# A nanobody against leucyl aminopeptidase, side chain by side chain

Our starting design is a 123-residue nanobody that rests all three CDR loops on strands and loops of a leucyl aminopeptidase from Hyphomicrobiales.

The target, possibly one domain of the enzyme: MAESILPQRQTPKLIVVAAFDRDEEGSLQAVYGPAEQQSEERAIRTAKALAGKHAGAIAWSREANPSIGEYGEPKTLFIGGDVPDME

The starting binder: EVQLVESGGGLVQPGGSLRLSCAASGFILSLYDMSWVRQAPGKGLEWIGRITLLGGTYYNPSLESLVTISRDNSKNTLYLQMNSLRAEDTATYYCAREGFGGGGGGLSGLAYWGQGTTVTVSS

Co-folded model of the target and the binder:
């Protein structure tokens, strides 16, 4: 049996970007997404661009198995500017 | 702080339909997975289903044909549509928010709950 280097991850990832602006009371509101991204690199690039146009942006990923509803711990990929507290 | 307020409960005849609402405040609804849970009189909690932050839905297999979860992110509001109601669907219905770190299916990871809205199915 040949041992080969598997190309990549065997578990699907949920990779997400969101961006925020403040309303007239100063509260953050989502103005972009949350929107799925095809890769972590694309998510970081998108979030950086959004952070330049909005009060804040965040990109994160987590491993997901939607067939059983199981999710891994979130991994922050990028935070710029003002983002809401995430618990 | 974080609040969830359910509404839309009441008396309905067997075979009828109801749509419940869950108004969220203190957090941005679209950033979290959300669940509906119910408790029939004298029984334990029964998980109904979940909507993910991207809008995907997952349901308790025993209820899947009777319910639909949706949301309106611009109103920060979660909905539960129930159809073909029977007496056994009489319960208090709750919405609940999962914690950010993810969770399993069912009741696991539900950190914040509303006060519930009561649905009575009776002729």
């Amino acid at each position: 049996m040949a041992e080969s280097i598997l190309p990549q991850r065997q578990t699907p990832k949920l990779i997400v970007v969101a961006a925020f602006d403040r309303d007239e009371e100063g509260s953050l509101q989502a103005v972009y997404g949350p929107a799925e991204q095809q890769s972590e690199e694309r998510a970081i690039r998108t979030a950086k661009a959004l952070a330049g146009k909005h009060a804040g942006a965040i990109a994160w990923s987590r491993e997901a198995n939607p067939s059983i509803g199981e999710y891994g711990e979130p991994k922050t990929l990028f935070i710029g500017g003002d983002v809401p507290d995430m618990e | 702080e974080v609040q969830l307020v359910e509404s839309g409960g009441g008396l309905v005849q067997p075979g009828g339909s109801l749509r419940l609402s869950c108004a969220a405040s203190g957090f941005i609804l679209s950033l979290y997975d959300m669940s509906w849970v119910r408790q029939a009189p004298g029984k334990g909690l029964e998980w109904i289903g979940r909507i993910t932050l991207l809008g995907g839905t997952y349901y308790n297999p025993s209820l899947e044909s009777l319910v639909t979860i949706s949301r309106d992110n611009s109103k920060n509001t979660l909905y539960l549509q129930m159809n073909s109601l029977r007496a056994e669907d009489t319960a208090t219905y709750y919405c609940a928010r999962e914690g950010f770190g993810g969770g399993g299916g069912g009741l696991s990871g539900l950190a914040y709950w509303g006060q519930g809205t009561t649905v009575t199915v009776s002729s």

Numbering is sequential along each chain and follows no antibody scheme. In CDR1, Ile28, Ser30 and Leu31 cover target Phe20, Gln29, Pro34 and Met86, while Asp33 forms a salt bridge with target Arg62. In CDR2, Leu53 and Leu54 lie beside target Leu14, Val16 and residues 34 to 36, and Tyr58 meets target Pro66. From CDR3, Phe100 and Tyr112 reach the target's C-terminal end.

Every structure and every effect on binding here is computed, and none is measured.

## Around the target's C-terminus

How would binding shift if the binder took on p.Ser30Ile, p.Phe100Met and p.Tyr112Asn?

Result: It is predicted to weaken, so the start remains the current lead. Binder Phe100 sits among target Trp60, Pro74, Met86 and Glu87, and binder Tyr112 hydrogen-bonds to that glutamate. Losing both rings may matter, but the mutant cannot be placed reliably, and we cannot divide the blame.

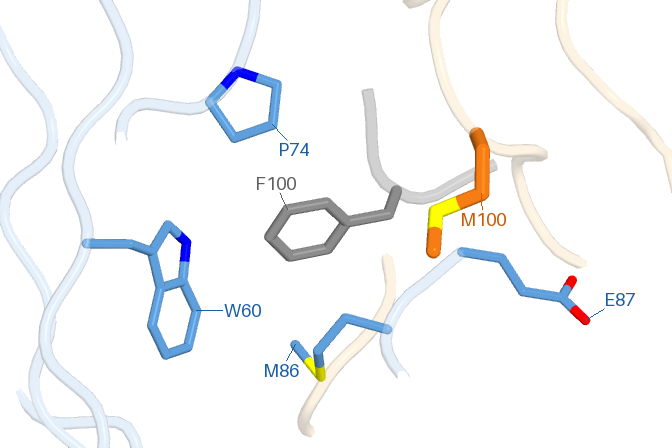
The p.Phe100Met replacement on the earlier pose, with the old side chain gray, the new one orange, and target Trp60, Pro74, Met86 and Glu87 blue. These views use one predicted model apiece and draw its polar contacts as dashes; some don't hold up in repeat predictions, and the text doesn't count them.

Relative to the current lead, would p.Ile28Thr, p.Leu31Ile and p.Phe100Trp raise or lower binding?

Result: Lower it, according to the prediction. Binder Ile28 and Leu31 both lean on target Phe20. One becomes more polar and the other changes shape, while the ring at binder position 100 grows. Without a dependable structure, the cause stays open.

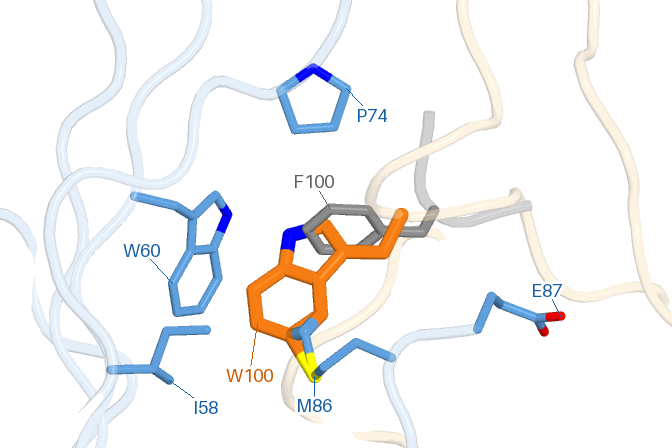
The p.Phe100Trp replacement beside target Trp60, Pro74, Met86 and Glu87.

## The CDR2 and CDR3 surfaces

After p.Leu53Asn, how well does this binder bind?

Result: Less well than before, as modelled, and with no trustworthy pose. The leucine rests on target Val16 and Pro34, a nonpolar patch that probably cannot repay an amide for the water it gives up.

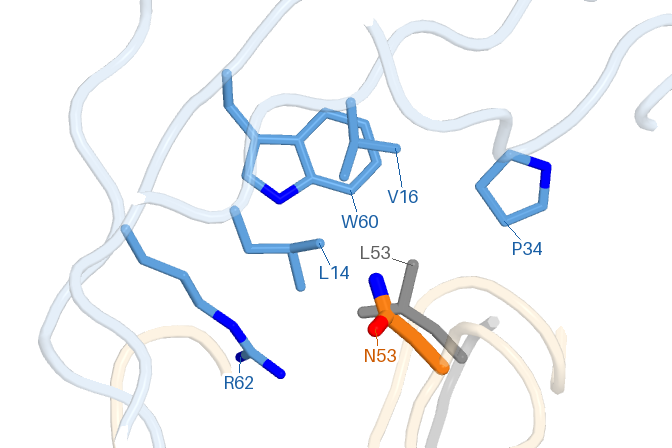
The p.Leu53Asn replacement near target Val16, Pro34 and Trp60.

What would p.Gly102Val do to binding?

Result: It is expected to stay about the same, and the current lead is kept. The glycine grazes target Arg62 and Gly72. With valine, a backbone hydrogen bond to that arginine appears, but it brings no evident benefit.

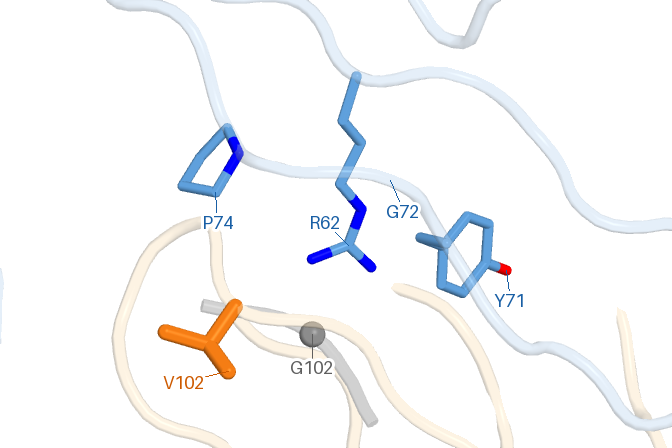
The p.Gly102Val replacement with target Arg62, Tyr71, Gly72 and Pro74.

Would p.Tyr58Gln, p.Glu98Gln and p.Phe100Trp together raise or lower binding?

Result: Raise it, by the prediction, and this mutant becomes the current lead. Binder Gln58 trades packing on target Pro66 for a hydrogen bond to its backbone, and binder position 98 loses its charge, with no steady contact before or after. Binder Trp100 keeps the phenylalanine's packing partners but not its backbone hydrogen bonds, while binder Tyr32 gains a bond to the backbone of target Met86. A broader ring, or less negative charge near an acidic target surface, could help, but neither is tested alone.

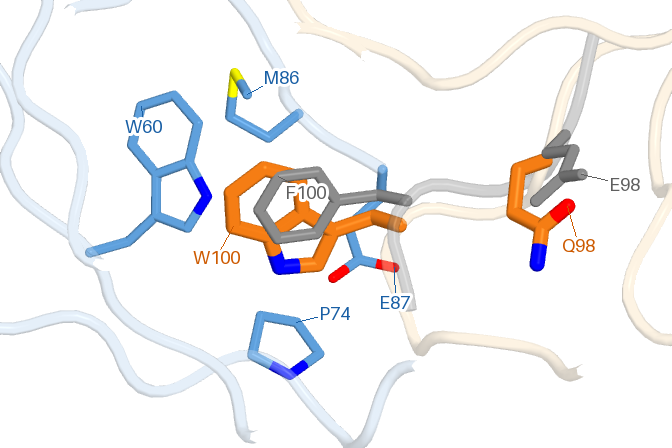
The p.Phe100Trp and p.Glu98Gln replacements with target Trp60, Pro74, Met86 and Glu87.

How well does the binder hold on after p.Trp100Pro?

Result: Less well, in the prediction. Proline only skims target residues 72 to 74 and Glu87, and the packing on target Trp60 and Met86 is gone, as is the bond from binder Tyr32. A new backbone bond between binder Gly102 and target Tyr71 does not compensate, which suggests that this site needs a large side chain.

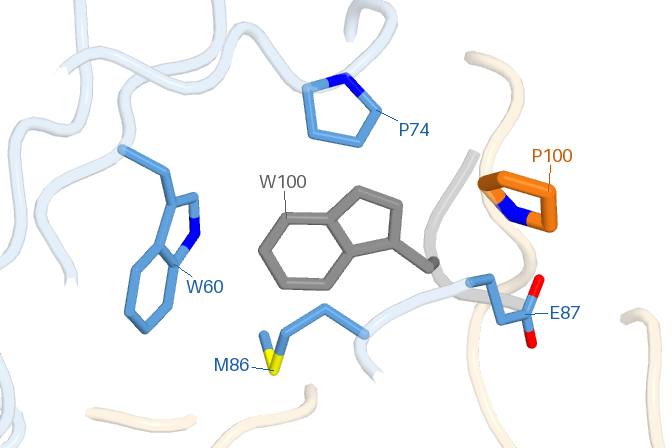
The p.Trp100Pro replacement facing target Trp60, Pro74, Met86 and Glu87.

How would binding respond to p.Ser30Thr, p.Arg50Gln and p.Leu54Lys?

Result: It is predicted to weaken greatly, with no reliable placement. Binder Ser30 and Arg50 hardly reach the target, whereas binder Leu54 lies against target Leu14 and Glu36. Its lost packing is a reasonable suspect, though an unproven one.

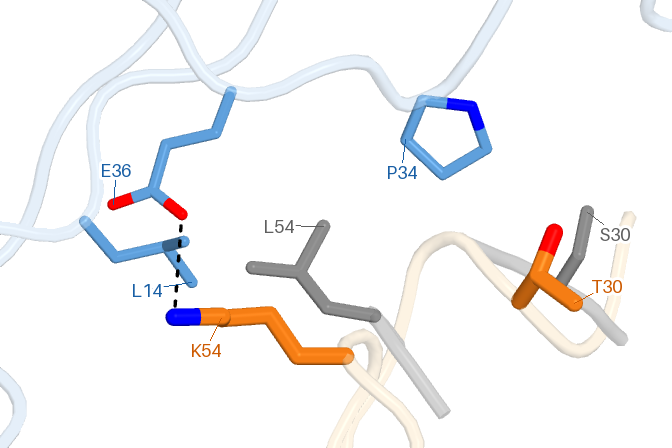
The p.Leu54Lys and p.Ser30Thr replacements near target Leu14, Pro34 and Glu36.

## The base of CDR3

Should we expect p.Gly99Arg to raise or lower binding?

Result: Raise it, as computed, so the arginine joins the current lead. The glycine has no steady partner, while arginine reaches target Glu73 to form a salt bridge. That pairing plausibly outweighs the contact that binder Trp100 loses with target Glu87.

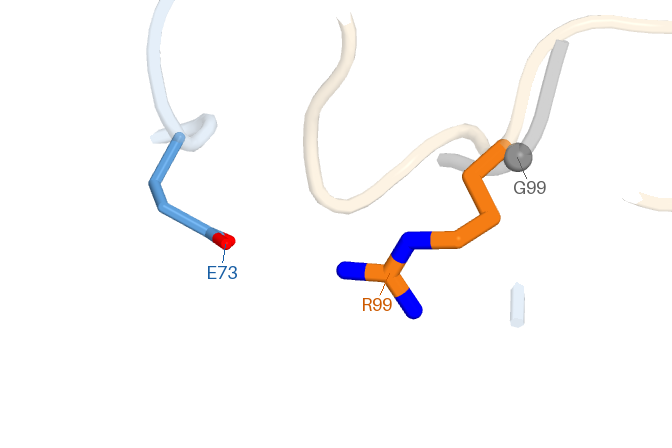
The p.Gly99Arg replacement with target Glu73.

After p.Arg97Leu, how does the binder fare?

Result: Its predicted binding is far poorer. The arginine only brushes target Met86 and Glu87, and leucine makes no steady contact. Binder Leu31 also leaves target Pro34, although other packing appears in CDR2. These contacts hardly explain so large a drop; the arginine may support the loop or complement nearby negative charge.

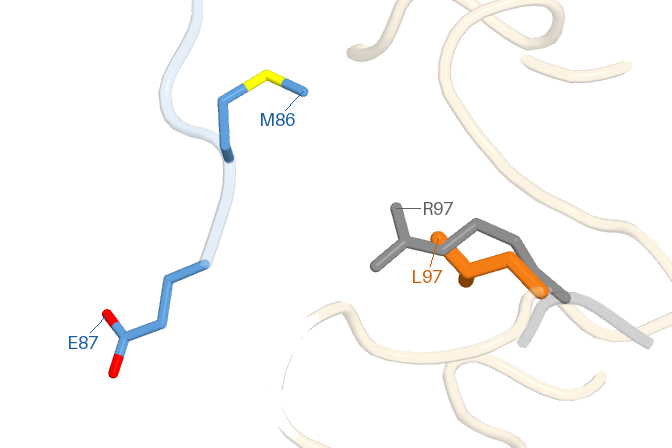
The p.Arg97Leu replacement near target Met86 and Glu87.

## CDR2 and its neighbours

How would binding shift with p.Ser30Thr, p.Leu53Lys and p.Gly102Ala?

Result: It is expected to fall steeply, and no pose is convincing. Binder Ser30 and Gly102 make only glancing contacts, so placing a charge against target Val16 and Pro34 seems the likeliest of the three causes.

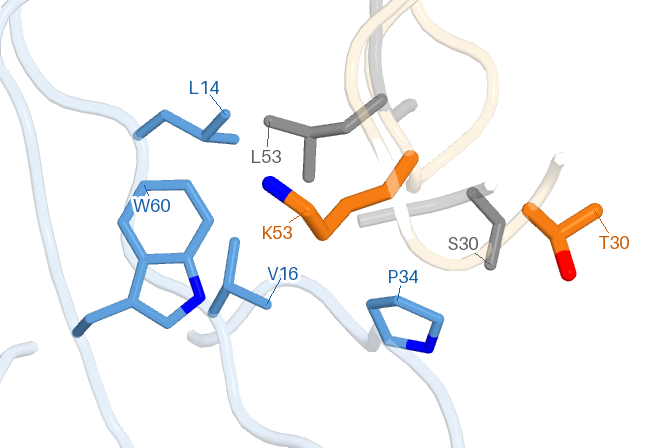
The p.Leu53Lys and p.Ser30Thr replacements with target Val16, Pro34 and Trp60.

In the current lead, would p.Leu53Asn alone raise or lower binding?

Result: Lower it greatly, by the prediction, again without a settled pose. The same replacement now loses in two backgrounds, which strengthens the inference that target Val16 and Pro34 want a hydrophobic partner.

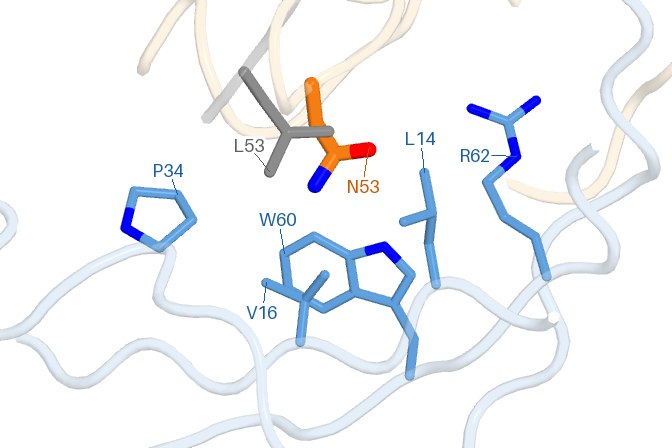
The p.Leu53Asn replacement among target Leu14, Val16, Pro34 and Trp60.

After p.Gln58Tyr, how well does this binder bind?

Result: Far better, as modelled, and this return to the starting residue gives us a new current lead. Glutamine by now only skirts target residues 66 to 69, whereas tyrosine presses on target Pro66 and Ser67. Binder Arg50 also packs against that proline and hydrogen-bonds to its backbone, and binder Leu53 reaches target Trp60. Aromatic rings sit well on proline, which may help seat the whole of CDR2.

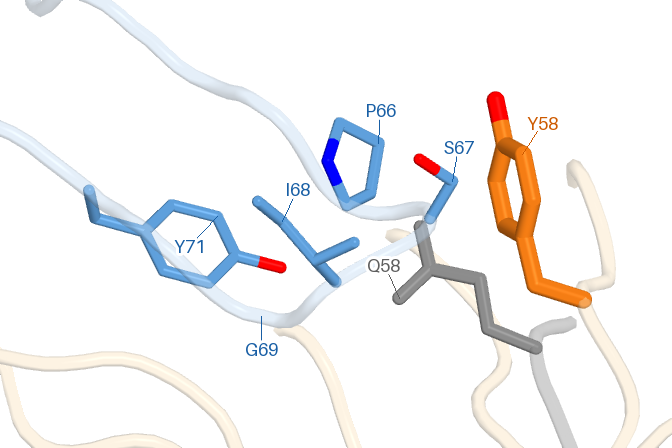
The p.Gln58Tyr replacement beside target Pro66, Ser67, Ile68 and Gly69.

What happens to binding with p.Leu31Ile, p.Leu53Met and p.Gln98Met?

Result: It is predicted to weaken sharply. Binder residue 31 exchanges target Pro34 for Pro84, residue 53 loses target Val16, and residue 98 loses its present contact with target Tyr71. Binder Asp33 switches from target Tyr71 to Arg62, and binder Tyr32 loses its hydrogen bond. Shape seems to matter as well as hydrophobicity, though no single replacement can be blamed.

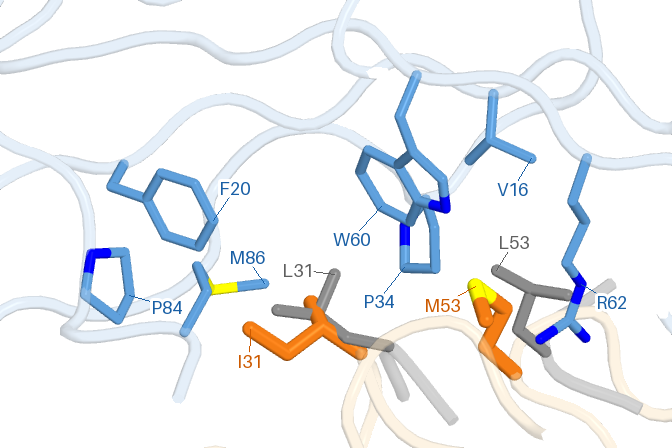
The p.Leu31Ile and p.Leu53Met replacements with target Val16, Phe20, Pro34, Trp60 and Met86.

## The glycine stretch and far end of CDR3

Would p.Tyr112Arg raise or lower binding?

Result: Neither; predicted binding is about unchanged, and the tyrosine stays. It now makes only slight contact with target Glu87, while arginine hydrogen-bonds to that residue's backbone. Such a bond may gain little over one with water.

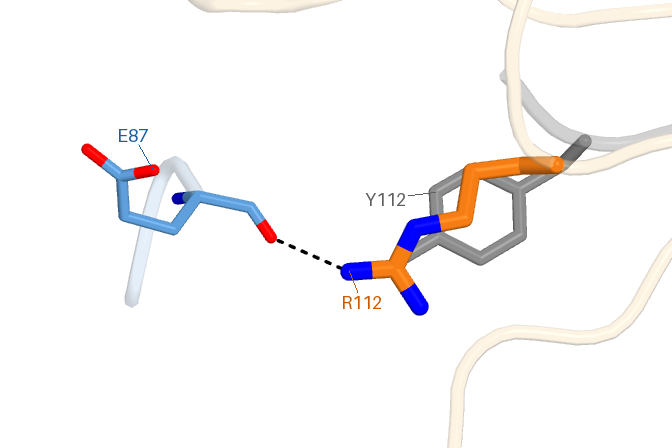
The p.Tyr112Arg replacement next to target Glu87.

How well does the binder do after p.Gly105Tyr?

Result: It is expected to bind far less well. The glycine just reaches target Gly69, and the ring adds only a light touch on target Ile68. Binder Asp33 loses its bond to target Tyr71, and binder Arg50 lets go of target Pro66. The Arg99 salt bridge to target Glu73, absent in the current lead, returns without rescuing the mutant. Perhaps the loop needs glycine's small size or flexibility here.

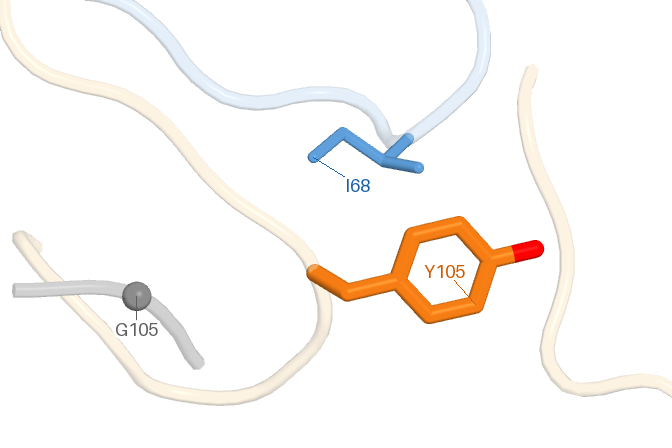
The p.Gly105Tyr replacement near target Ile68, with the earlier binder laid onto the new pose.

How would binding shift with p.Leu31Thr, p.Gly102Arg and p.Gly104Phe?

Result: It is predicted to weaken greatly, leaving no credible pose. Binder Leu31 lies against target Phe20, Pro34 and Met86, binder Gly102 bonds through its backbone to target Glu73, and binder Gly104 grazes target Gly69. Lost packing, a crowded loop or both could be responsible.

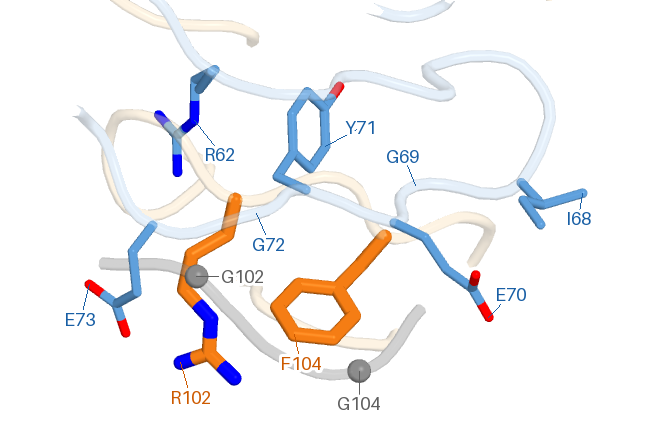
The p.Gly102Arg and p.Gly104Phe replacements on the earlier pose, with target Arg62 and residues 68 to 73.

## The whole interface

The best design overall is: EVQLVESGGGLVQPGGSLRLSCAASGFILSLYDMSWVRQAPGKGLEWIGRITLLGGTYYNPSLESLVTISRDNSKNTLYLQMNSLRAEDTATYYCARQRWGGGGGGLSGLAYWGQGTTVTVSS

It differs from the start by p.Glu98Gln, p.Gly99Arg and p.Phe100Trp. Its predicted binding is far better, and its interface is modelled with confidence.

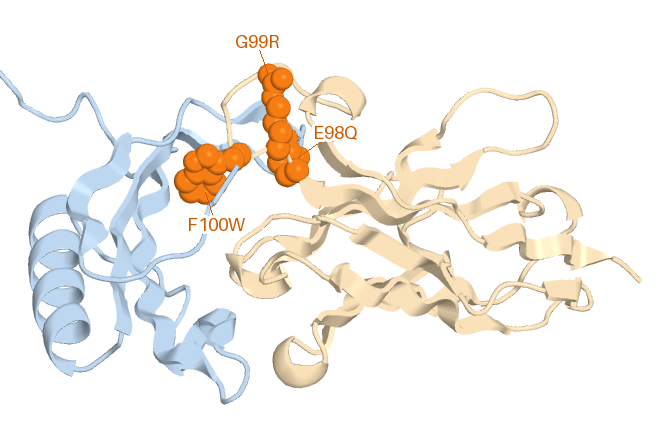
The final complex, with the target pale blue, the binder pale orange, and side chains that differ from the start as orange spheres.

So what does this target want? The predictions favor well-fitted hydrophobic side chains on the binder: Leu53 on target Val16, Pro34 and Trp60; Tyr58 on target Pro66; and a large aromatic at position 100, among target Trp60, Pro74 and Met86. Binder Leu31 and Leu54 also look worth keeping, though they are only replaced in combinations.

Around these, the predictions favor arginines at binder positions 97 and 99, although neither has a firm contact in the final model. Binder Gln98 rests on target Tyr71, and hydrogen bonds come from binder Tyr32, Asp33, Arg50 and the backbone of residues 100 to 103. Valine at binder position 102 and arginine at 112 appear tolerated, without gain. The predictions argue against a polar or charged side chain at 53, glutamine at 58, leucine at 97, proline at 100 and a bulky ring at 105.